# Designing an antibody against a halobacterial NTP transferase domain

The surface this antibody Fv covers is a patchwork of helix, strand and loop on an NTP transferase domain-containing protein from Halobacteria. Acidic and basic side chains lie there among polar and hydrophobic ones. Every structure and binding effect described here is predicted by computation, not measured in a laboratory.

Target: MCGGRGTRLGAPVEKPLVEVCGRPMLDHVVEALQQSRVETIYAVTSPHTPETRTRASNLELHCIDAPGDGYVSDLGYALDRVLRPVVTVVADLPLLLPDHVDAVVEAAEGGSLTVCVPVARKRSLGSSVDESLVFDYRGTPVCPAGLGVVGADSAQPDESATEHTDEATSEHTDDSDTDSTVYLTTDSRLALNVNRPTDIELAEGGCE

Starting design: VH: EVQLQQSGAELVKPGASVKLSCTASGFKSKNNAIHWVKQRPEKGLEWIGRILIGSRETKYDPKFQDKATITADTSSNTAYLQLSSLTSEDTAVYYCAGSVLGSRYYWGQGTTLTVSS VL: DIQMTQSPASLSASVGETVTITCRASGNVYNALAWYQQKQGKSPQLLVYNANKLADGVPSRFSGSGSGTQYSLKINSLQPEDFGSYYCQHNFDPPSTFGGGTKLEIK

Co-folded model of the target and the binder:
């Protein structure tokens, strides 16, 4: 997912193109995906990120030109155009490793999951935390790492989510229903999303 | 294992057009591209352009933009290089090279084009 | 468009010597740089990709280095099979241009 504008970074370039260790973050993420078990890599871009679209084309990615209606809407647009199961990853994880990708594919076992990191872990590393993404998971504040799998479910996510969310999951379950979709990790590399200038400095300390 | 097989040598007259082919096999990824490279006798390598096999999106070096047209047949994983208005300057070996995500080129055997009256 | 300046254009060396070939890019190529060997009458063969990663089956006497706009290929302890032509290429943004080449000859 490559639609970020980089406004929180104050950078003169689109967020996926912000450099870490002398290379754009997008290039780091693509390299990790290339060295993983995934066979086809798509770049989901928006009209707000034309330079990122050009870079993705130059990286020889299959580009999906999403409407730019926000992350969730654009993800749904992309999911209608790819085969499942599919790994989803944000472009602001410059320390992503191929082993991370392979592990979540294996853990998903054809189903859906979202990788999450405890807020305390991100804070102990000095990583920024987007408080709007924080939620409680079994008594622990967590936030999504931006890595996940959308399973081979034949139902459309929009249709299934609407029906299941409206009828079943919100009334008869506690946090345990979200447990089937949460993959909790304390991995330092997955805890570092680059959203602020200080995150760049931390990421550069972890470059190989 | 990745292999690229190119079409055979061509002898053509000035002013004609020619279409060279390159068939790739053994790529595990659908993110593959075919690049075309020119090498005149005793000269270096010149990148002409490339095509993304899946989307058919192309890029060219500007100096070849009016000379070369790259197309592909996704079902056969075959790319084509069409050269128009041939002159003696087009006499060269033409290579195709397959890549995945812009890295690790896998080269074809080359096709010799001779433009002669 | 990024241009690659490769030097030297030709090089004479003896078996057992160490040689270095350099490429300068007119703009940052972000380590998207490859090195190729080409024997007379043959297709180019990949030696190094991403500036410093050896291709499968390439002897460890070859090494690549550099960043930004300056890159080098080093060949330690030359062997008879190492003589031929060498090219650098960037593949950051199209056009993915090549250096002018280096002809490595036996002394």
């Amino acid at each position: 997912m490559c639609g970020g504008r980089g406004t929180r970074l104050g950078a003169p370039v689109e967020k996926p193109l912000v450099e870490v260790c002398g290379r754009p973050m997008l290039d780091h993420v693509v390299e990790a995906l290339q060295q993983s078990r995934v066979e086809t890599i798509y770049a989901v871009t928006s009209p707000h990120t034309p330079e990122t679209r050009t870079r993705a084309s130059n990286l020889e990615l299959h580009c999906i030109d999403a409407p730019g209606d926000g992350y969730v809407s654009d993800l749904g647009y992309a999911l209608d155009r790819v085969l499942r199961p599919v790994v989803t990853v944000v472009a602001d994880l410059p320390l992503l490793l191929p082993d991370h990708v392979d592990a979540v594919v294996e853990a998903a076992e054809g189903g859906s999951l979202t990788v999450c990191v405890p807020v305390a872990r991100k804070r102990s590393l000095g990583s920024s935390v987007d408080e709007s993404l924080v939620f409680d998971y079994r008594g622990t504040p967590v936030c999504p790492a931006g890595l996940g799998v959308v399973g081979a479910d034949s139902a459309q996510p929009d249709e299934s989510a609407t029906e299941h969310t409206d009828e079943a999951t919100s009334e008869h379950t506690d946090d345990s229903d979200t447990d089937s979709t949460v993959y909790l990790t304390t991995d330092s590399r997955l805890a570092l999303n680059v959203n602020r200038p200080t995150d760049i400095e931390l990421a550069e300390g972890g470059c190989e | 294992e990745v292999q690229l097989q190119q079409s055979g040598a061509e002898l053509v007259k000035p002013g004609a057009s020619v279409k060279l082919s390159c068939t790739a096999s053994g790529f595990k990824s659908k993110n593959n591209a075919i690049h075309w490279v020119k090498q005149r006798p005793e000269k270096g390598l010149e990148w002409i352009g490339r095509i993304l096999i899946g989307s058919r999106e192309t890029k060219y070096d500007p100096k070849f933009q009016d000379k070369a047209t790259i197309t592909a047949d996704t079902s056969s994983n075959t790319a084509y290089l069409q050269l128009s208005s041939l002159t003696s300057e087009d006499t060269a070996v033409y290579y195709c090279a397959g890549s995945v995500l812009g890295s690790r080129y896998y080269w074809g055997q080359g096709t010799t084009l001779t433009v002669s009256s | 468009d990024i241009q690659m300046t490769q030097s030297p254009a030709s090089l004479s060396a003896s078996v057992g010597e160490t040689v270095t070939i350099t490429c300068r890019a007119s703009g940052n190529v972000y380590n998207a740089l490859a090195w190729y060997q080409q024997k007379q009458g043959k297709s180019p063969q990949l030696l190094v990709y991403n500036a410093n990663k050896l291709a499968d089956g390439v002897p460890s006497r070859f090494s690549g280095s550099g960043s930004g706009t300056q890159y080098s290929l080093k060949i330690n302890s030359l062997q008879p099979e190492d003589f031929g032509s060498y090219y650098c290429q960037h593949n950051f943004d199209p056009p993915s241009t090549f250096g002018g080449g280096t002809k490595l000859e036996i002394k």

Binder residues are marked HC (heavy chain) or LC (light chain) and numbered sequentially along each chain. Unmarked residues belong to the target. Initially, the HC loops gather around Glu60 and reach Gln34, Ile41 and His62, while the LC meets Glu19, Pro24, Arg55 and Asn58. Each variant is made from, and compared with, the best design so far, called the working design.

## The heavy chain at Glu60 and Gln34

Is binding diminished in the variant with HC Ala33 to Met and HC Ser99 to Pro?

Prediction: Yes, greatly. HC Ala33 packs against Glu60, and HC Ser99 hydrogen-bonds to it. Methionine needs more room and proline has no hydroxyl, so either could disturb this site. The variant has no reliable docked position.

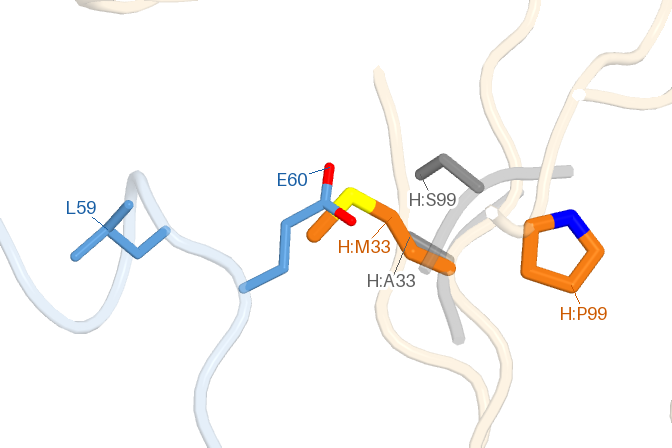
HC Ala33 to Met and HC Ser99 to Pro, laid onto the earlier pose near Leu59 and Glu60, with old side chains gray, new ones orange and target residues blue. Each close-up shows one of several predicted models, with close polar atoms joined by dashes; the discussion ignores those that don't recur across predictions.

Where does the variant with HC Leu101 to Val and HC Gly102 to Glu stand relative to the working design?

Prediction: Far behind. HC Leu101 rests against Gln34, Ile41 and Leu61, and the backbone at both edited positions hydrogen-bonds to Glu60. Valine shortens the hydrophobic reach, while glutamate brings negative charge toward an acid. Either might explain why no convincing complex emerges.

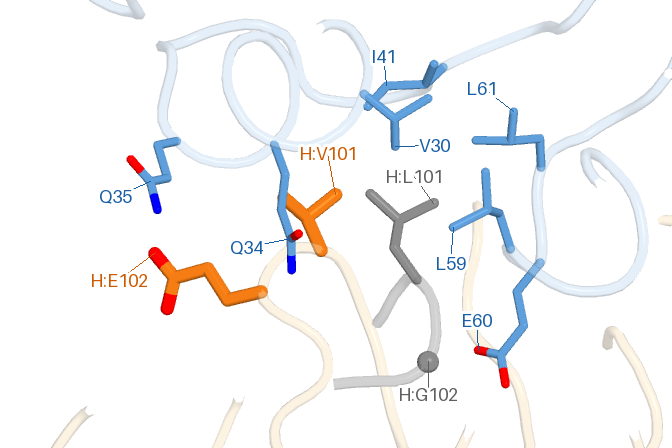
HC Leu101 to Val and HC Gly102 to Glu, laid onto the earlier pose near Gln34, Ile41, Glu60 and Leu61.

Up, down or flat: how do HC Ser99 to Leu and HC Ser103 to Lys affect binding?

Prediction: Down. These CDR-H3 serines hydrogen-bond to Glu60 and Gln34, respectively. Leucine's side chain cannot do that, and lysine may be too long to substitute. Docking becomes uncertain, and the two effects cannot be separated.

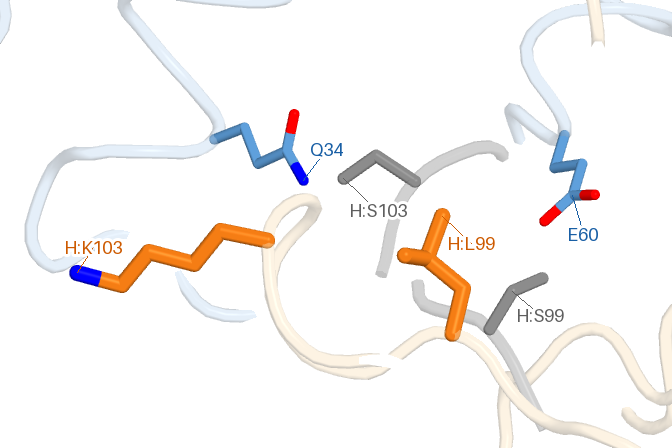
HC Ser99 to Leu and HC Ser103 to Lys, laid onto the earlier pose beside Glu60 and Gln34.

Would HC Ser103 to Gly count as an affinity-maturing edit?

Prediction: No, it erodes affinity. Glycine removes the hydroxyl that bonds to Gln34 and may loosen the loop, and the binder has no dependable placement. Since this edit stands alone, the serine itself appears to matter.

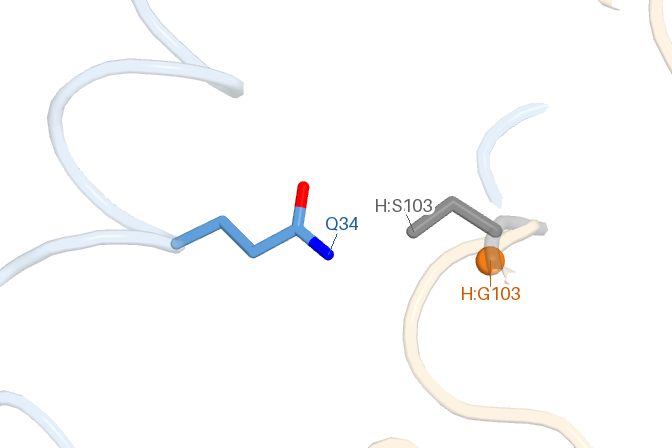
HC Ser103 to Gly beside Gln34.

## The light chain at Glu31 and Arg55

Would LC Lys53 to Arg and LC Phe92 to Tyr compromise the binder's hold?

Prediction: Unlikely; the hold probably tightens. LC Lys53 only grazes Glu31, and the arginine grazes both Glu31 and Gln35. LC Tyr92 keeps the phenylalanine's packing and backbone hydrogen bond with Arg55. Such similar contacts do not explain the gain. Both edits enter the working design.

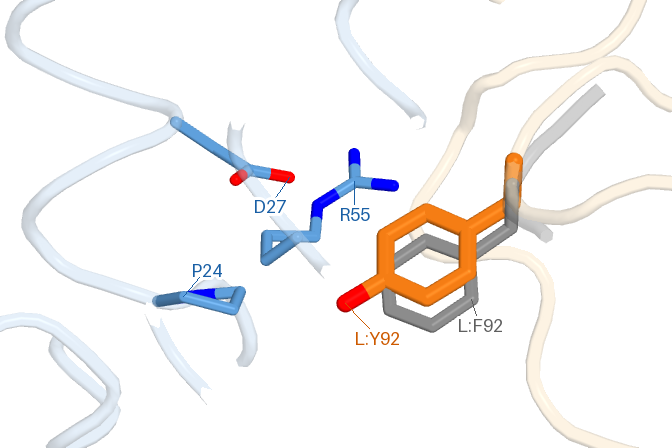
LC Phe92 to Tyr near Pro24, Asp27 and Arg55.

## The heavy-chain loops from Gln34 to His62

Is binding diminished by HC Gly102 to Glu on its own?

Prediction: Yes, severely. The glycine's backbone bonds to Glu60, but with glutamate there is no trustworthy bound arrangement. Crowding and charge repulsion are both plausible causes. This edit could have been enough to sink its earlier pairing with HC Val101.

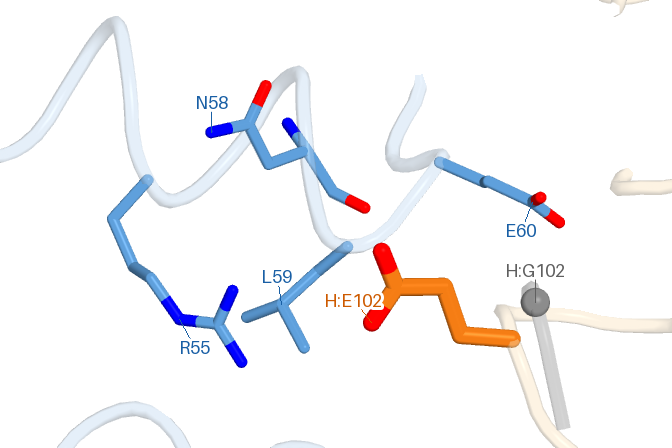
HC Gly102 to Glu near Arg55, Asn58, Leu59 and Glu60.

Where do HC Glu57 to Lys and HC Leu101 to Pro leave the variant against the working design?

Prediction: Far behind, with its placement unresolved. HC Glu57 in CDR-H2 hydrogen-bonds to the target's Ser57, and lysine reverses its charge. Proline gives up leucine's reach toward Gln34 and Ile41 and constrains the backbone. Either edit could be responsible.

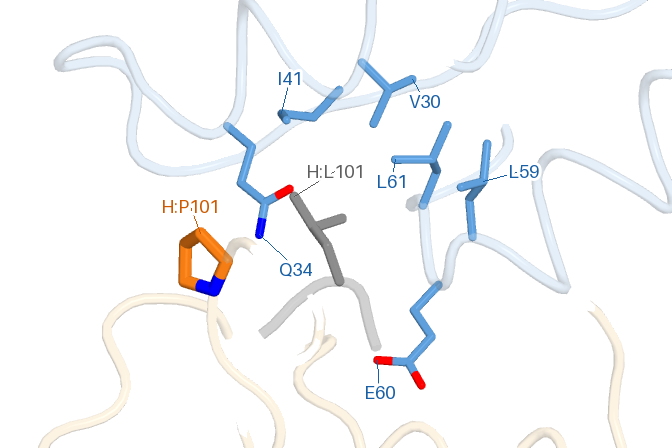
HC Leu101 to Pro, laid onto the earlier pose near Gln34, Ile41 and Glu60.

Is binding up, down or flat with HC Lys30 to Gln and HC Leu101 to Trp?

Prediction: About flat. HC Lys30 packs on Thr40 and bonds to His62 through its backbone, whereas glutamine merely brushes Thr40 and Tyr42. HC Trp101 keeps the packing on Gln34 and Ile41 and adds a backbone bond to Gln34. Elsewhere, LC Asp93 loses its salt bridge to Arg55. A large ring evidently fits here, though gains and losses may cancel. Neither edit is kept.

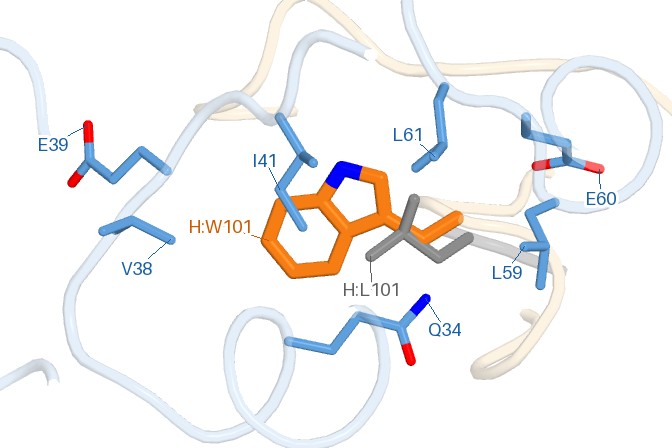
HC Leu101 to Trp near Gln34, Val38, Ile41 and Leu61.

Would HC Lys30 to Thr mature affinity?

Prediction: Yes, it does. Threonine keeps the backbone bond to His62 and adds side-chain hydrogen bonds to Thr40 and His62. A short hydroxyl-bearing residue seems well placed for this edge of CDR-H1. The gain comes although HC Asn31 stops packing on Thr40, HC Arg50 loses its bond to the Ser57 backbone, and LC Asp93 loses its salt bridge to Arg55. HC Thr30 is carried forward.

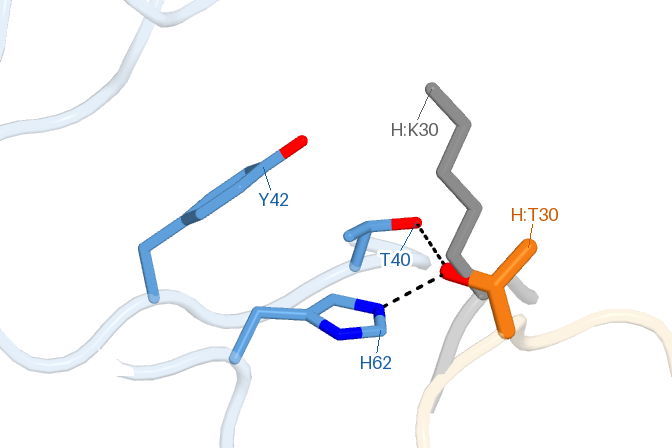
HC Lys30 to Thr beside Thr40, Tyr42 and His62.

Are HC Glu57 to Asp and HC Leu101 to Asp likely to compromise the hold?

Prediction: Yes, badly. HC Glu57 now forms a salt bridge with Arg53 as well as bonding to Ser57, and the shorter aspartate may not reach them. HC Asp101 would put a charge by hydrophobic Ile41 and acidic Glu60, where leucine packs and makes a backbone bond. No credible pose remains to distinguish these explanations.

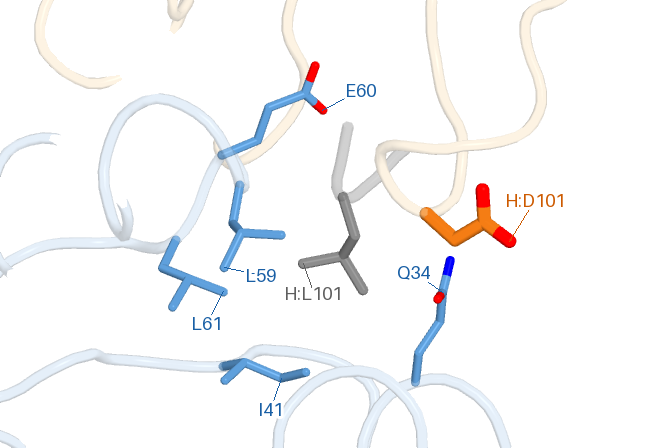
HC Leu101 to Asp, laid onto the earlier pose near Gln34, Ile41 and Glu60.

Is binding diminished with HC Ala33 to Leu and HC Gly102 to Asn?

Prediction: Yes, sharply. Both original residues meet Glu60, the alanine by packing and the glycine through its backbone. Both replacements are bulkier, and the complex cannot be placed with confidence. Neither adds charge, which suggests that space is limited at one or both positions.

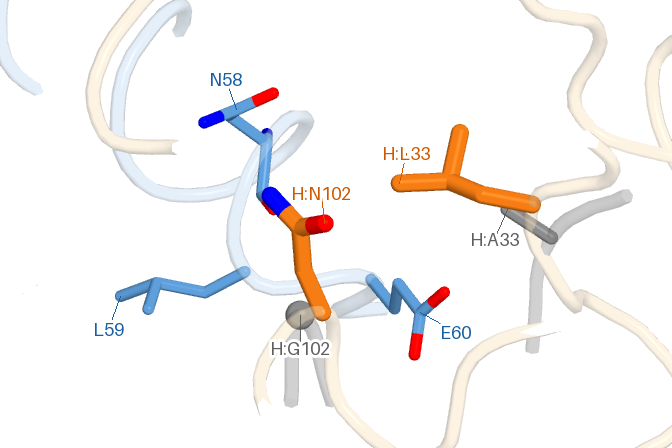
HC Ala33 to Leu and HC Gly102 to Asn near Asn58, Leu59 and Glu60.

Where does the HC Asn32 to Leu variant stand beside the working design?

Prediction: Behind it. The asparagine has only a glancing contact with Glu60, and leucine makes no lasting target contact. HC Arg50 regains its bond to the Ser57 backbone, so the contacts explain little. The asparagine may help shape CDR-H1.

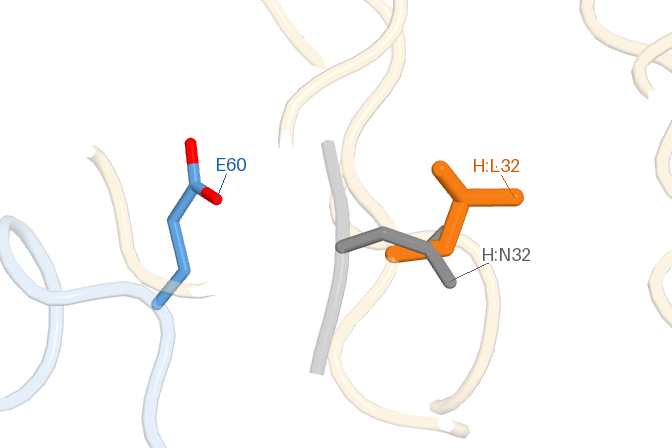
HC Asn32 to Leu near Glu60.

## Both chains, from Glu19 to Glu60

Do HC Glu57 to Leu and LC Tyr92 to Gly send binding up, down or leave it flat?

Prediction: Far down. The binder adopts a different pose. HC Leu57 lies against His62, in place of glutamate's links to Arg53 and Ser57. LC Gly92 only skims Thr54, Ser57 and Asn58, without tyrosine's packing and backbone bond at Arg55. Losing either anchor, or both, may permit the shift.

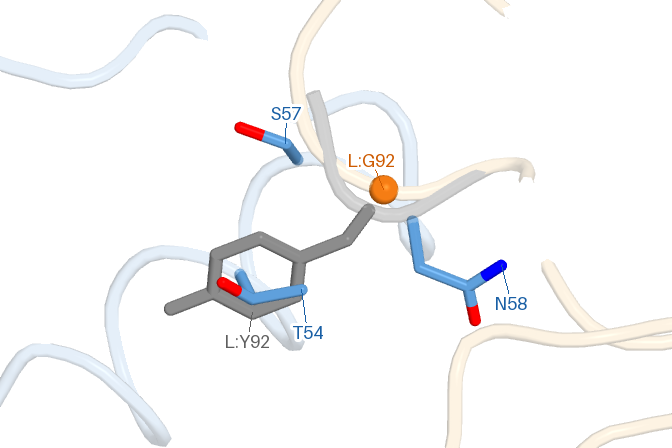
LC Tyr92 to Gly near Thr54, Ser57 and Asn58, with the old binder laid onto the new pose.

Would HC Gly102 to Ala and LC Tyr30 to Phe be affinity-maturing?

Prediction: Yes, together they improve affinity. HC Ala102 keeps the backbone bond to Glu60 and adds packing on Leu59 and Glu60, so a methyl group seems to fit where larger side chains may not. LC Phe30 gives up tyrosine's hydrogen bond to Glu19 but still packs on Glu19 and Pro24. Neither can be credited alone, and both join the working design.

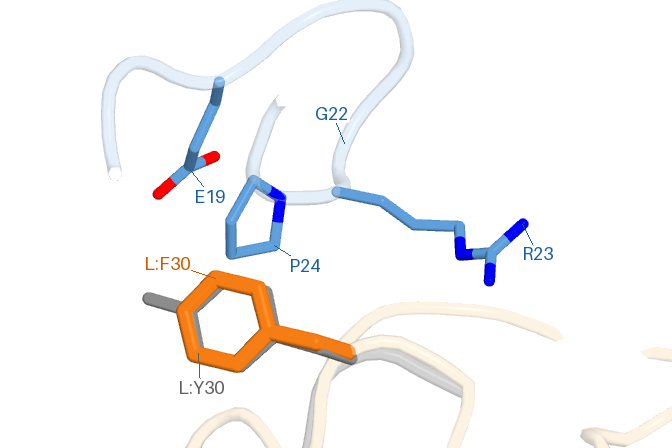
LC Tyr30 to Phe beside Glu19, Gly22, Arg23 and Pro24.

Would HC Leu101 to Ile and LC Phe30 to Tyr loosen the hold?

Prediction: Yes, probably. HC Ile101 keeps leucine's contacts with Gln34, Ile41 and Glu60 and adds Leu61. LC Tyr30 restores the bond to Glu19, and HC His35 gains one to Glu60. However, HC Arg50 loses its bond to Asn58, HC Leu52 its packing on Ser57, and LC Tyr92 its packing on Pro24. These more distant losses may outweigh the local gains.

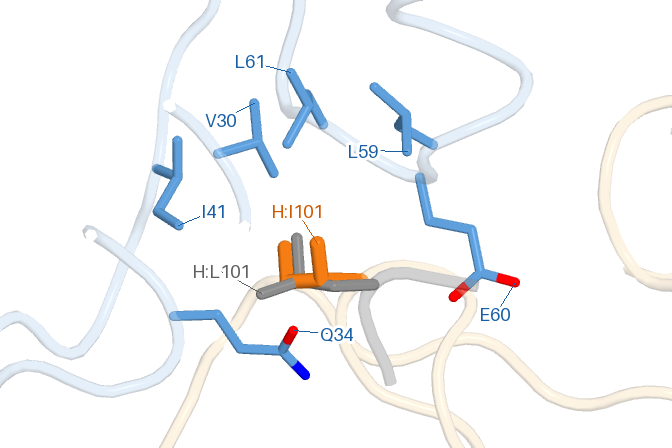
HC Leu101 to Ile near Val30, Gln34, Ile41 and Leu61.

Is binding diminished by LC Arg53 to Thr?

Prediction: No, it is essentially unchanged. The arginine now forms a salt bridge with Glu31, while threonine makes no persistent target contact. Meanwhile, LC Asp93 regains its salt bridge to Arg55, which may compensate. The working design keeps the arginine.

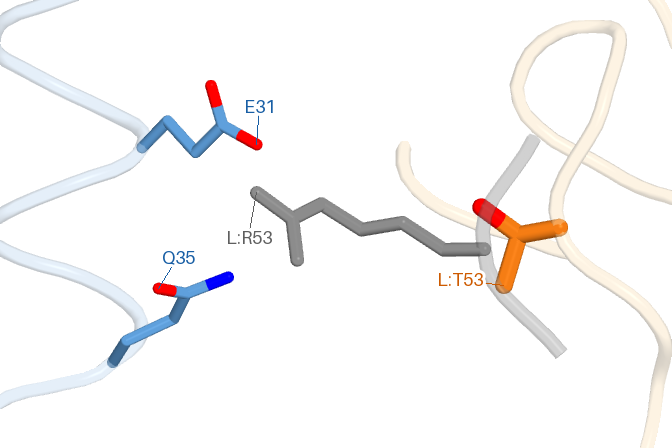
LC Arg53 to Thr near Glu31 and Gln35.

## The whole interface

The best design carries HC Lys30 to Thr, HC Gly102 to Ala, LC Tyr30 to Phe, LC Lys53 to Arg and LC Phe92 to Tyr. It is predicted to bind far better than the starting design, with a confidently modelled interface.

Final design: VH: EVQLQQSGAELVKPGASVKLSCTASGFKSTNNAIHWVKQRPEKGLEWIGRILIGSRETKYDPKFQDKATITADTSSNTAYLQLSSLTSEDTAVYYCAGSVLASRYYWGQGTTLTVSS VL: DIQMTQSPASLSASVGETVTITCRASGNVFNALAWYQQKQGKSPQLLVYNANRLADGVPSRFSGSGSGTQYSLKINSLQPEDFGSYYCQHNYDPPSTFGGGTKLEIK

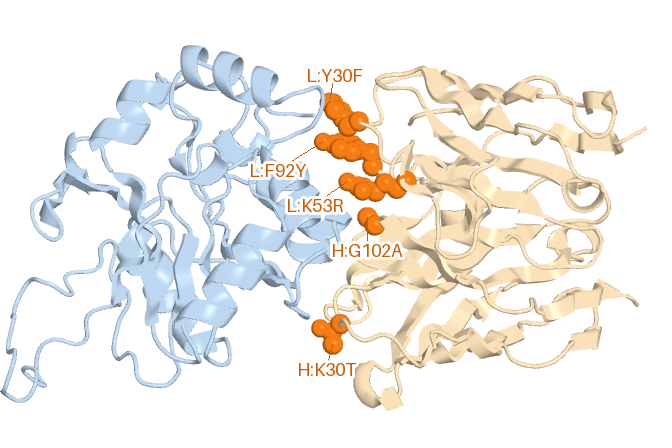
The final complex, with the target pale blue, the binder pale orange and side chains that differ from the start shown as orange spheres.

The predictions favor a close, uncharged fit around Glu60: small side chains at HC Ala33 and HC Ala102, a hydroxyl at HC Ser99, and backbone hydrogen bonds from CDR-H3. Beside these, they favor hydrophobic HC Leu101 against Gln34 and Ile41, and HC Ser103 bonding to Gln34.

Farther out, the favored residues are short, polar HC Thr30 at His62, HC Asn32 in the same loop, and acidic HC Glu57 by Ser57. Aromatic rings at LC Phe30 and LC Tyr92 cover Glu19, Pro24 and Arg55, while the salt bridge to Glu31 appears optional.

The clearest things to avoid are glutamate in place of HC Ala102 and the loss of the HC Ser103 or HC Asn32 side chain. Paired edits also warn, less conclusively, against bulk near Glu60, proline in CDR-H3, charge in place of HC Leu101, and replacing HC Glu57 or stripping the ring from LC Tyr92.